# Shaping a minibinder against BioC

The starting design is a 78-residue minibinder that lays a helix and several strands against a largely helical patch of its target, the malonyl-CoA O-methyltransferase BioC from Clostridia. All structures and binding outcomes here are computed predictions, not laboratory measurements.

Target sequence: MNRHPGGEEQTIHLLKRIELKKGMKALDLGAGEGETVRIMKAFGLNVQGVDLAPRSSEVQRGDFLDLQYAADSMDLCISQCAFFVSRDQKKAVSECWRVLKKGGFLLLSDLDPGNLLEIVKETGFTILCQEDQTALWREYYLDAIWNDSFCCEDHKLLQKEYKGRKIGYIMIVGRKE

Starting design: NSRFSARIVPAGPDELYRVISFVDADGEIAIIPIRRMTREQAKRIFAKLIDYLRRYADLNRPDVRESIRRLQELIREL

Computed backbone of the complex, before any changes:
């Protein structure tokens, strides 16, 4: 089962939006079982995964709303389908900004209640590209329904606070200038 | 043109089997694998399918409205 819309193919698509250089210091925020960490290591990146509830020894316990990394220390932050459930996408993006070096990249895909792109812009990122990926989310969400995966925090939040509302999914690539 | 069909196949006192054919709004046929589920799982899944259709499908389409109606009937039968 895919851990996020589009699976590993989408993770690779997102990573290939920028020129990766071996040795880049990277964070995978919401890393879960560490699948994206392993993919990024295969690209030669110096990556650390962060999750509130890690399910792999390759992922450190941490809160992406309060990262324990110094300002201007990272080349790359990636997050896939994780910031929405924190209920504070703005703080999550702000922490990415803080820890990224000048010239560093944010690779983000997440549920979009309508303002995620604006949050990224207002934080200060220059938008290098964006893609509407709502169709990938629809496939992922429908698959989760059929597998009775409703203990997922995304589904609980959607059911409680966004009942019946159209929620999109967007990929955003930003640079800290 | 989308259509929705669903069948409940009893397996035991508190278990249900489902064979569900589902054609989404793009006219593609999606066949959902048979899987054992309880009455309560079925109610949850069908309720969430209704929410999915209300959230993402064009509710002006008669086939979408028919799919919702049939899901509501299945929930009442459980």
């Amino acid at each position: 089962m895919n851990r996020h819309p589009g699976g590993e193919e989408q993770t690779i698509h997102l990573l290939k939006r920028i020129e990766l250089k071996k040795g880049m210091k990277a964070l995978d925020l919401g890393a879960g079982e560490g699948e994206t960490v392993r993919i990024m290591k295969a690209f030669g990146l110096n990556v650390q995964g962060v999750d509130l509830a890690p399910r792999s020894s390759e992922v450190q316990r941490g809160d992406f709303l309060d990262l324990q990394y110094a300002a201007d220390s990272m080349d790359l932050c990636i997050s896939q389908c994780a910031f929405f459930v924190s209920r504070d996408q703005k703080k999550a993006v702000s922490e990415c900004w803080r820890v990224l070096k000048k010239g560093g990249f944010l690779l983000l895909s997440d549920l979009d209640p309508g303002n995620l792109l604006e949050i990224v812009k207002e934080t200060g990122f220059t938008i290098l590209c964006q893609e509407d990926q709502t169709a990938l989310w629809r496939e992922y969400y429908l698959d989760a329904i059929w597998n009775d995966s409703f203990c997922c925090e995304d589904h609980k939040l959607l059911q409680k606070e966004y009942k019946g509302r159209k929620i999109g999914y967007i990929m955003i690539v930003g640079r800290k200038e | 043109n989308s259509r929705f069909s669903a069948r409940i196949v009893p397996a035991g006192p508190d278990e249900l089997y489902r064979v569900i054919s589902f054609v989404d709004a793009d006219g593609e046929i999606a066949i959902i694998p048979i899987r054992r589920m309880t009455r309560e799982q079925a109610k949850r899944i069908f309720a969430k399918l209704i929410d999915y259709l209300r959230r993402y499908a064009d509710l002006n389409r008669p086939d979408v409205r028919e799919s919702i109606r049939r899901l509501q009937e299945l929930i009442r039968e459980l």

The target's Trp146 lies between the binder's strands and its helix. Ile20 and Ile32 meet it from the strands, Ile45 and Leu49 meet it from the helix, and Arg35 hydrogen-bonds to its backbone. Early in the binder helix, Gln41 and Arg44 make polar contacts with target Asp148. Further along, Lys48 rests on target Ile145, while Tyr52 and Tyr56 lie against the helical stretch around target Tyr141. Binder Asp51 hydrogen-bonds to target Gln159, and Arg55 reaches the target backbone at Tyr162 and Arg165.

Each design is made from the working design, meaning the best so far, and is compared with it. Substitutions are always in the binder.

## The binder helix and its neighbouring strands

Against the target, the R55Q form is predicted to perform on a par with the working design. On the binder helix, Arg55 lies against target Arg165 and hydrogen-bonds to the backbone of that residue and of Tyr162. Glutamine keeps the Arg165 bond and leans on target Leu158, while binder Phe22 settles against target Leu142. An amide can also donate hydrogen bonds, which may be why the charge seems dispensable. Arg55 stays in the working design.

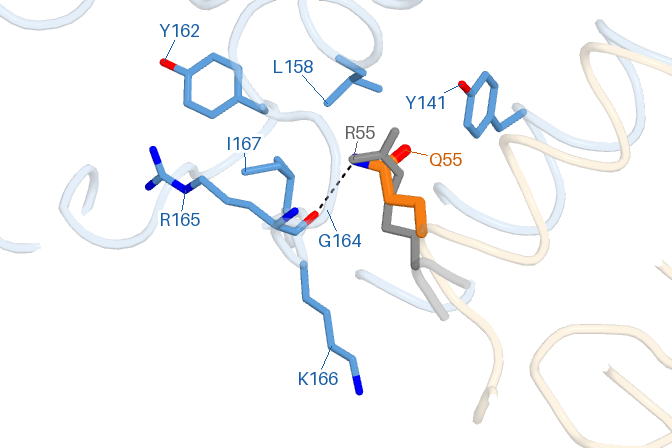
R55Q, with the old side chain in gray, the new one in orange and target residues, including Leu158, Tyr162 and Arg165, in blue. Here and below, any dashes link polar atoms that lie close in one sampled model; a bond that most other predictions lack is treated as absent in the text.

Between the working design and a variant carrying I32W, R35Y and L49I, the better predicted binder is the working design. All three original residues contact target Trp146, two from the strands and Leu49 from the helix. The variant cannot be placed reliably on the target, so its contacts are unknown. Two new aromatic rings may crowd the tryptophan, but no single substitution can be blamed.

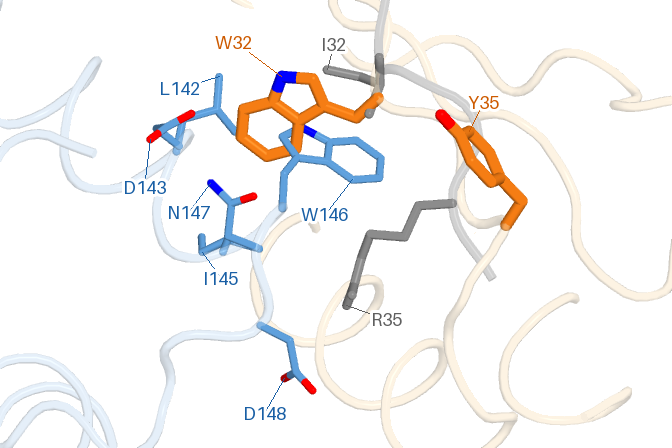
I32W and R35Y, laid onto the earlier design's pose, near target Leu142, Trp146 and Asn147.

The computed outcome of K48R is no real change in binding. Lys48, on the binder helix, rests against target Ile145. Arginine does the same, and also reaches target Phe150 and forms a salt bridge with Asp148. Elsewhere, binder Phe22 meets target Leu142 and binder Arg55 meets target Gly164. Added contacts do not necessarily make a better design, and Lys48 is retained.

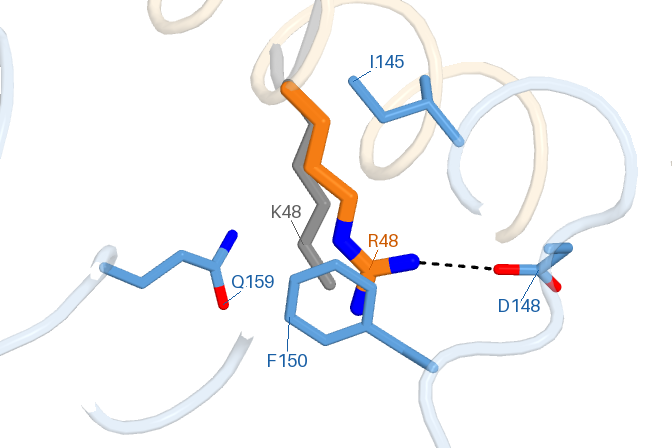
K48R beside target Ile145, Asp148 and Phe150.

Together, I45W, K48L and R55S appear highly detrimental to modelled binding. In the working design, these helix positions cover target Trp146 and Asp148, Ile145, and the backbone around Arg165, respectively. No dependable arrangement emerges for the variant. Tryptophan may be too large for the space Ile45 fills, and serine too short to reach the target backbone, though the three effects cannot be separated. None is kept.

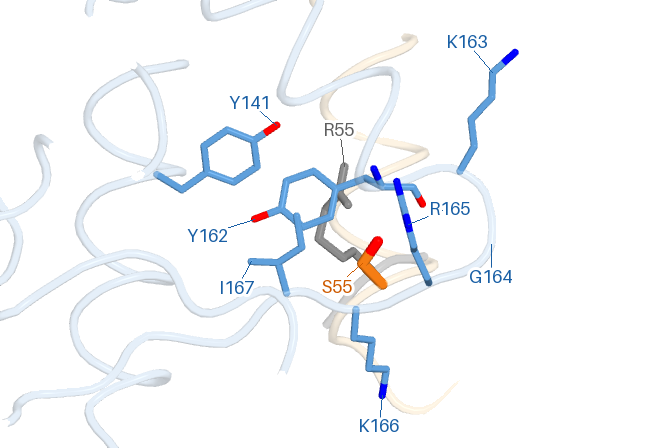
R55S with target Tyr162, Gly164 and Arg165 among the surrounding residues.

In the Y56M mutant, predicted binding is diminished. Tyr56, on the binder helix, sets its ring against target Trp137, Arg138 and Tyr141, and hydrogen-bonds to Trp137 and the backbone of Ile167. Where methionine would sit is uncertain, because the complex is not modelled with confidence. It has neither a flat ring nor a hydroxyl, so hydrophobicity alone is probably insufficient here. Tyr56 stays.

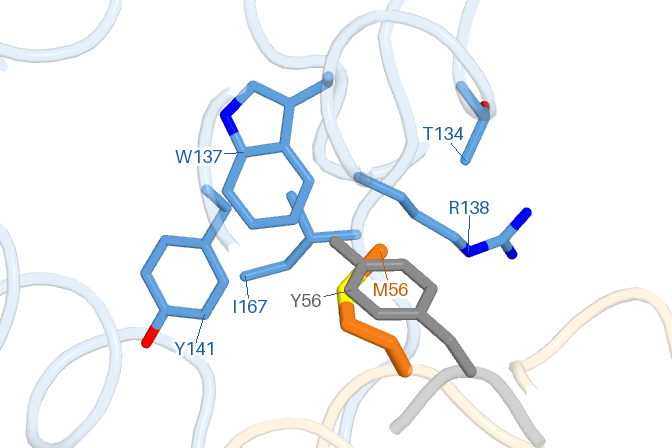
Y56M near target Trp137, Arg138, Tyr141 and Ile167.

## Around target Trp146 and Asp148

The F22I form is expected to bind about as well as the working design. Phe22, on the binder's second strand, only grazes target Leu142, whereas isoleucine lies against target Trp146. One hydrophobic contact seems to stand in for another with little net effect, and Phe22 remains.

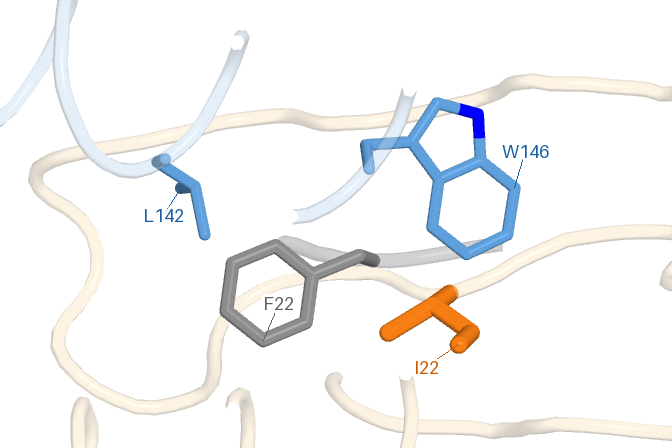
F22I with target Leu142 and Trp146.

Of the working design and the Q41Y variant, the predictions favor the working design. Gln41, early in the binder helix, hydrogen-bonds to Asp148 in a target loop. The variant has no trustworthy placement from which to read new contacts. A plausible inference is that a slim, flexible amide suits this acidic partner better than a bulky ring does.

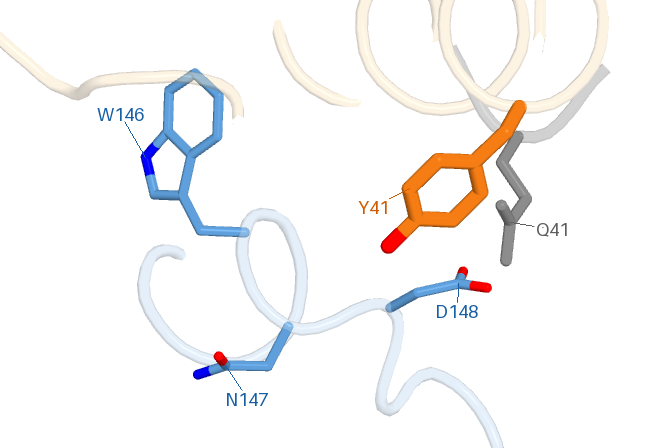
Q41Y beside target Trp146, Asn147 and Asp148.

The outcome of I32L is a predicted gain in binding. On the binder's third strand, Ile32 touches only target Trp146, while leucine spans both Trp146 and Leu142. Binder Phe22 also closes onto Leu142, and the backbone of binder Pro33 gains a hydrogen bond to Trp146. Leucine is the same size as isoleucine but branches further from the backbone, so the benefit probably comes from shape. I32L joins the working design.

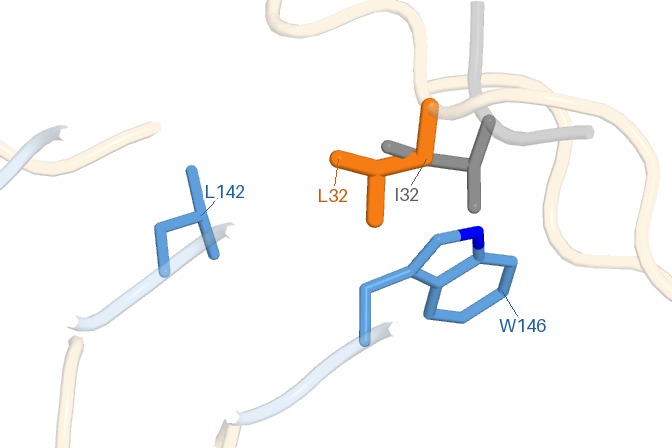
I32L with target Leu142 and Trp146.

R35Y appears severely detrimental to predicted binding. Arg35, on the binder's fourth strand, now lies along target Trp146 and Asn147, but tyrosine finds no lasting contact. The Pro33 hydrogen bond disappears too, and binder Phe22 and Leu32 both leave target Leu142. A new hydrogen bond from binder Asp51 to target Tyr141 does not compensate. The rigid ring apparently cannot follow the surface as arginine's long chain does, so Arg35 stays.

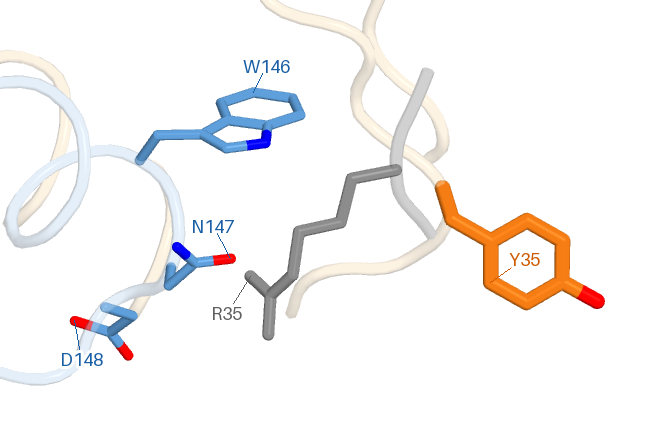
R35Y next to target Trp146, Asn147 and Asp148.

With I29V, modelled binding is preserved. Neither isoleucine nor valine at this third-strand position makes a persistent contact with the target, which probably explains why trimming one carbon matters so little. The working design keeps Ile29.

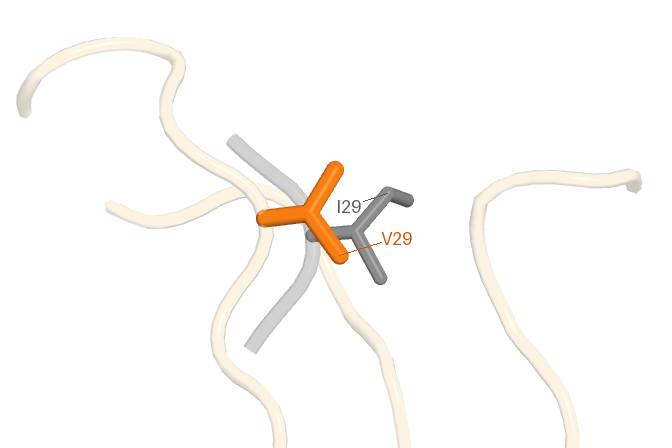
I29V, with no target residue near enough to be drawn.

## The tyrosines facing target Tyr141

Against the target, the Y52E form is predicted to perform far worse than the working design. Tyr52 extends from the binder helix across target Arg138, Tyr141, Leu142 and Ile145. Glutamate could in principle pair with the arginine, but the variant yields no reliable model of the complex. The likely cost is the loss of a broad ring and the arrival of a charge on a mostly nonpolar patch. Tyr52 is retained.

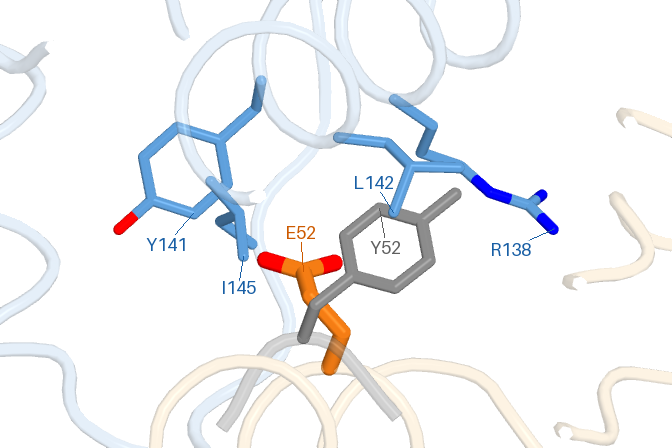
Y52E among target Arg138, Tyr141, Leu142 and Ile145.

Between the working design and the Y56H variant, the better predicted binder is the working design, by a wide margin. Histidine rests on target Tyr162 and gives up the tyrosine's contacts with Trp137, Arg138, Tyr141 and Ile167. Binder Arg55 also loses its bond to the backbone of target Arg165. Taken with the methionine result, this suggests that the site needs tyrosine's combination of a large ring and a far-reaching hydroxyl.

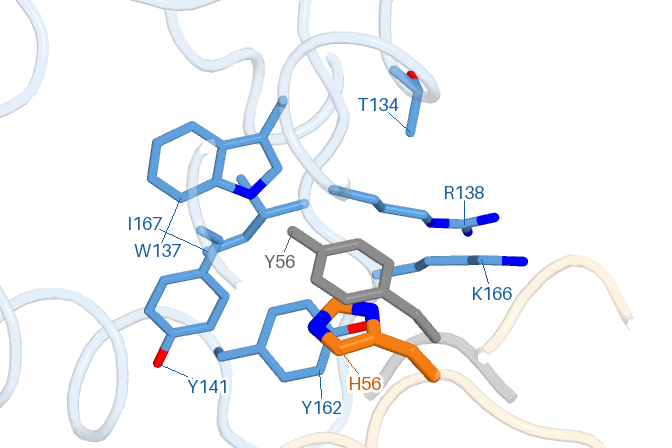
Y56H with target Trp137, Arg138, Tyr141, Tyr162 and Ile167.

## The strand positions flanking target Trp146

The computed outcome of R35Q is a loss of binding. Glutamine still touches target Trp146 but lacks arginine's contact with Asn147. The penalty is smaller than with tyrosine, which holds neither contact. That ordering suggests that position 35 benefits from a side chain long and flexible enough to cover both target residues, and Arg35 again stays.

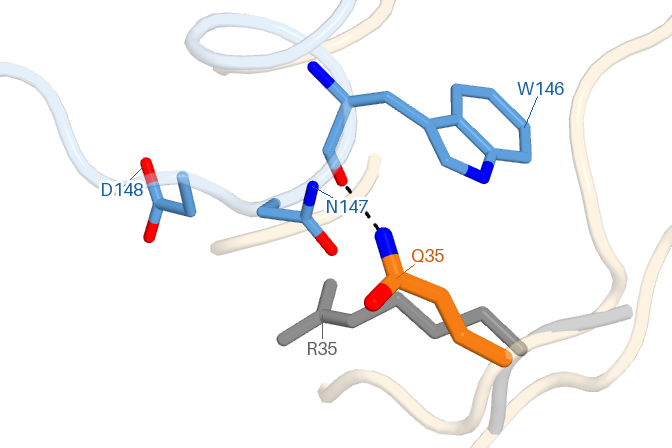
R35Q beside target Trp146, Asn147 and Asp148.

R18V appears beneficial to modelled binding. Arg18, on the binder's second strand, has no stable contact with the target, whereas valine sits against target Trp146. Small, nonpolar and well suited to a strand, valine probably extends the hydrophobic cradle around the indole ring. The contrast with Arg35 shows how differently the same amino acid can serve at two positions on the same strands. R18V is carried forward.

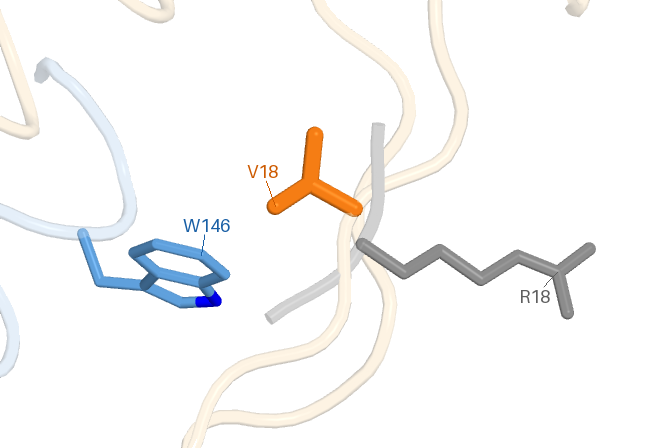
R18V with target Trp146.

In the M37Q mutant, predicted binding is maintained. Met37, on the binder's fourth strand, lies against target Trp146, and glutamine only brushes it. Weakening this contact costs no evident ground, so it is probably a peripheral part of the cradle. The working design keeps Met37.

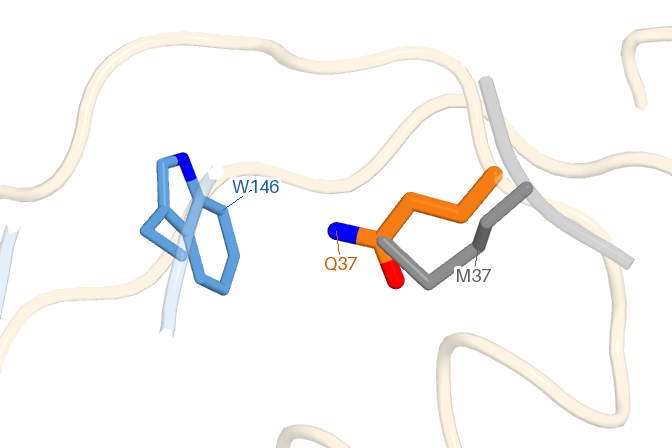
M37Q with target Trp146.

## Toward target Leu142, Arg138 and Gln159

The form combining V19S, A30V and R55Q is predicted to perform better than the working design. On the binder strands, neither Val19 nor Ala30 holds a contact with the target. Ser19 just skims target Trp146, while Val30 reaches target Leu142, a natural nonpolar partner. On the helix, Arg55 lies along target Gly164 and Arg165 and bonds to the backbone of Leu158, Tyr162 and Arg165. Gln55 keeps only the Leu158 bond and adds one to target Gln159.

Other contacts shift as well. Binder Asp26 forms a salt bridge with target Arg138, Lys48 bonds to the backbone of target Phe150, and Asp51 bonds to target His155. Binder Pro33 and Tyr56 lose their packing against target Trp146 and Trp137, respectively. R55Q alone makes little predicted difference in the starting design, but that does not establish which substitution matters here. All three are carried forward.

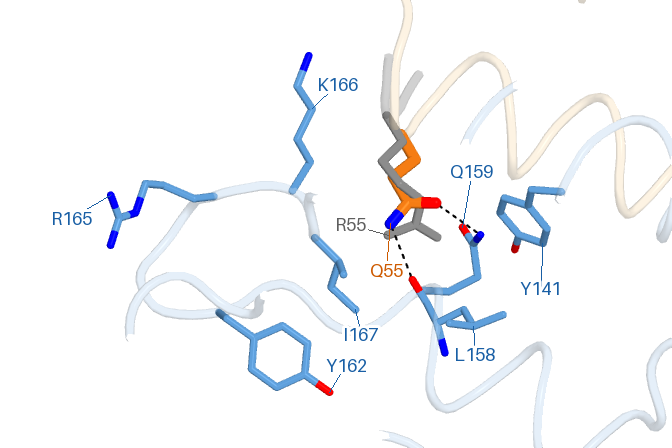
R55Q among target Leu158, Gln159, Tyr162 and Arg165.

Of the working design and a variant with D26Q, V30Y and P33V, the working design is expected to bind better. In a binder loop, Gln26 scarcely reaches target Arg138, where Asp26 forms a salt bridge. Tyr30 still meets target Leu142, and Val33 keeps the backbone bond to target Trp146. Binder Leu32, Tyr52 and Gln55 pick up contacts, while Ala25 loses target Arg138 and Ile45 loses target Ile145. The missing charge pair is a reasonable suspect, although this design does not isolate it.

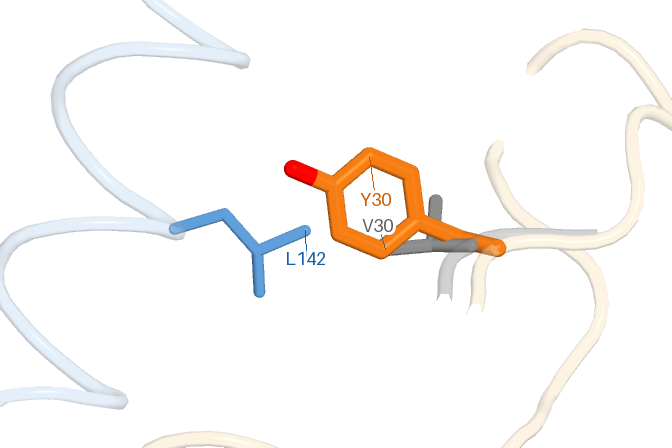
V30Y with target Leu142.

The outcome of A25L is a predicted loss of binding. Both alanine and leucine at this binder loop position touch target Arg138. With leucine, however, binder Phe22, Ile45 and Tyr56 part from target Leu142, Ile145 and Lys166, respectively, while Gln55 gains a bond to the backbone of target Arg165 and Tyr56 regains packing on target Trp137. The larger side chain may nudge the binder into a poorer seat. Ala25 stays.

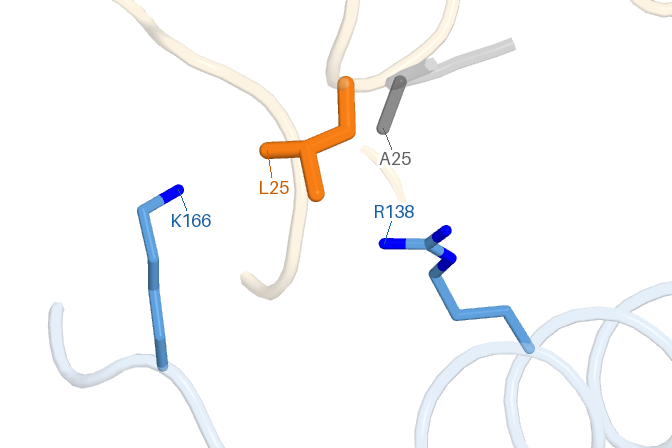
A25L with target Arg138 and Lys166.

## The whole interface

The best design overall carries R18V, V19S, A30V, I32L and R55Q. It is predicted to bind far better than the starting design, and its interface is modelled with confidence.

Final design: NSRFSARIVPAGPDELYVSISFVDADGEIVILPIRRMTREQAKRIFAKLIDYLRQYADLNRPDVRESIRRLQELIREL

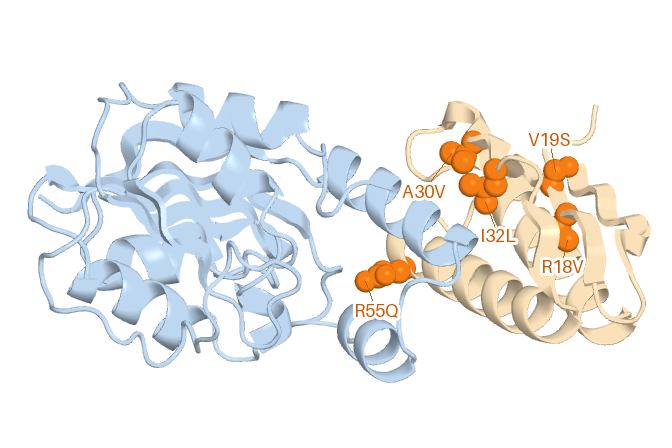
The final complex, with the target in pale blue, the binder in pale orange and the side chains that differ from the start as orange spheres.

The predictions favor a closely fitted, nonpolar cradle for target Trp146. Binder Val18 and Leu32 each improve modelled binding on their own, alongside Ile20, Ile45 and Leu49, while Phe22 and Val30 cover nearby target Leu142. At position 35, the long arginine is preferred to both glutamine and tyrosine.

On the binder helix, the predictions favor tyrosines at 52 and 56, the first for broad packing and the second for packing together with hydrogen bonds. Polar residues line the rim. Binder Gln41, Arg44 and Lys48 face target Asp148, binder Asp24 and Asp26 pair with target Arg138, and binder Asp51 and Gln55 reach the target helix bearing His155 and Gln159. Positions 22, 29, 37, 48 and 55 each tolerate the replacement tested there alone.

The changes to avoid, on these predictions, are tyrosine at 35 or 41, a shorter side chain at 35, a bulkier one at 25, a negative charge at 52, and methionine or histidine at 56. Tryptophan at 32 or 45 and removal of the charge at 26 also warrant caution, although each is seen only in combination with other substitutions.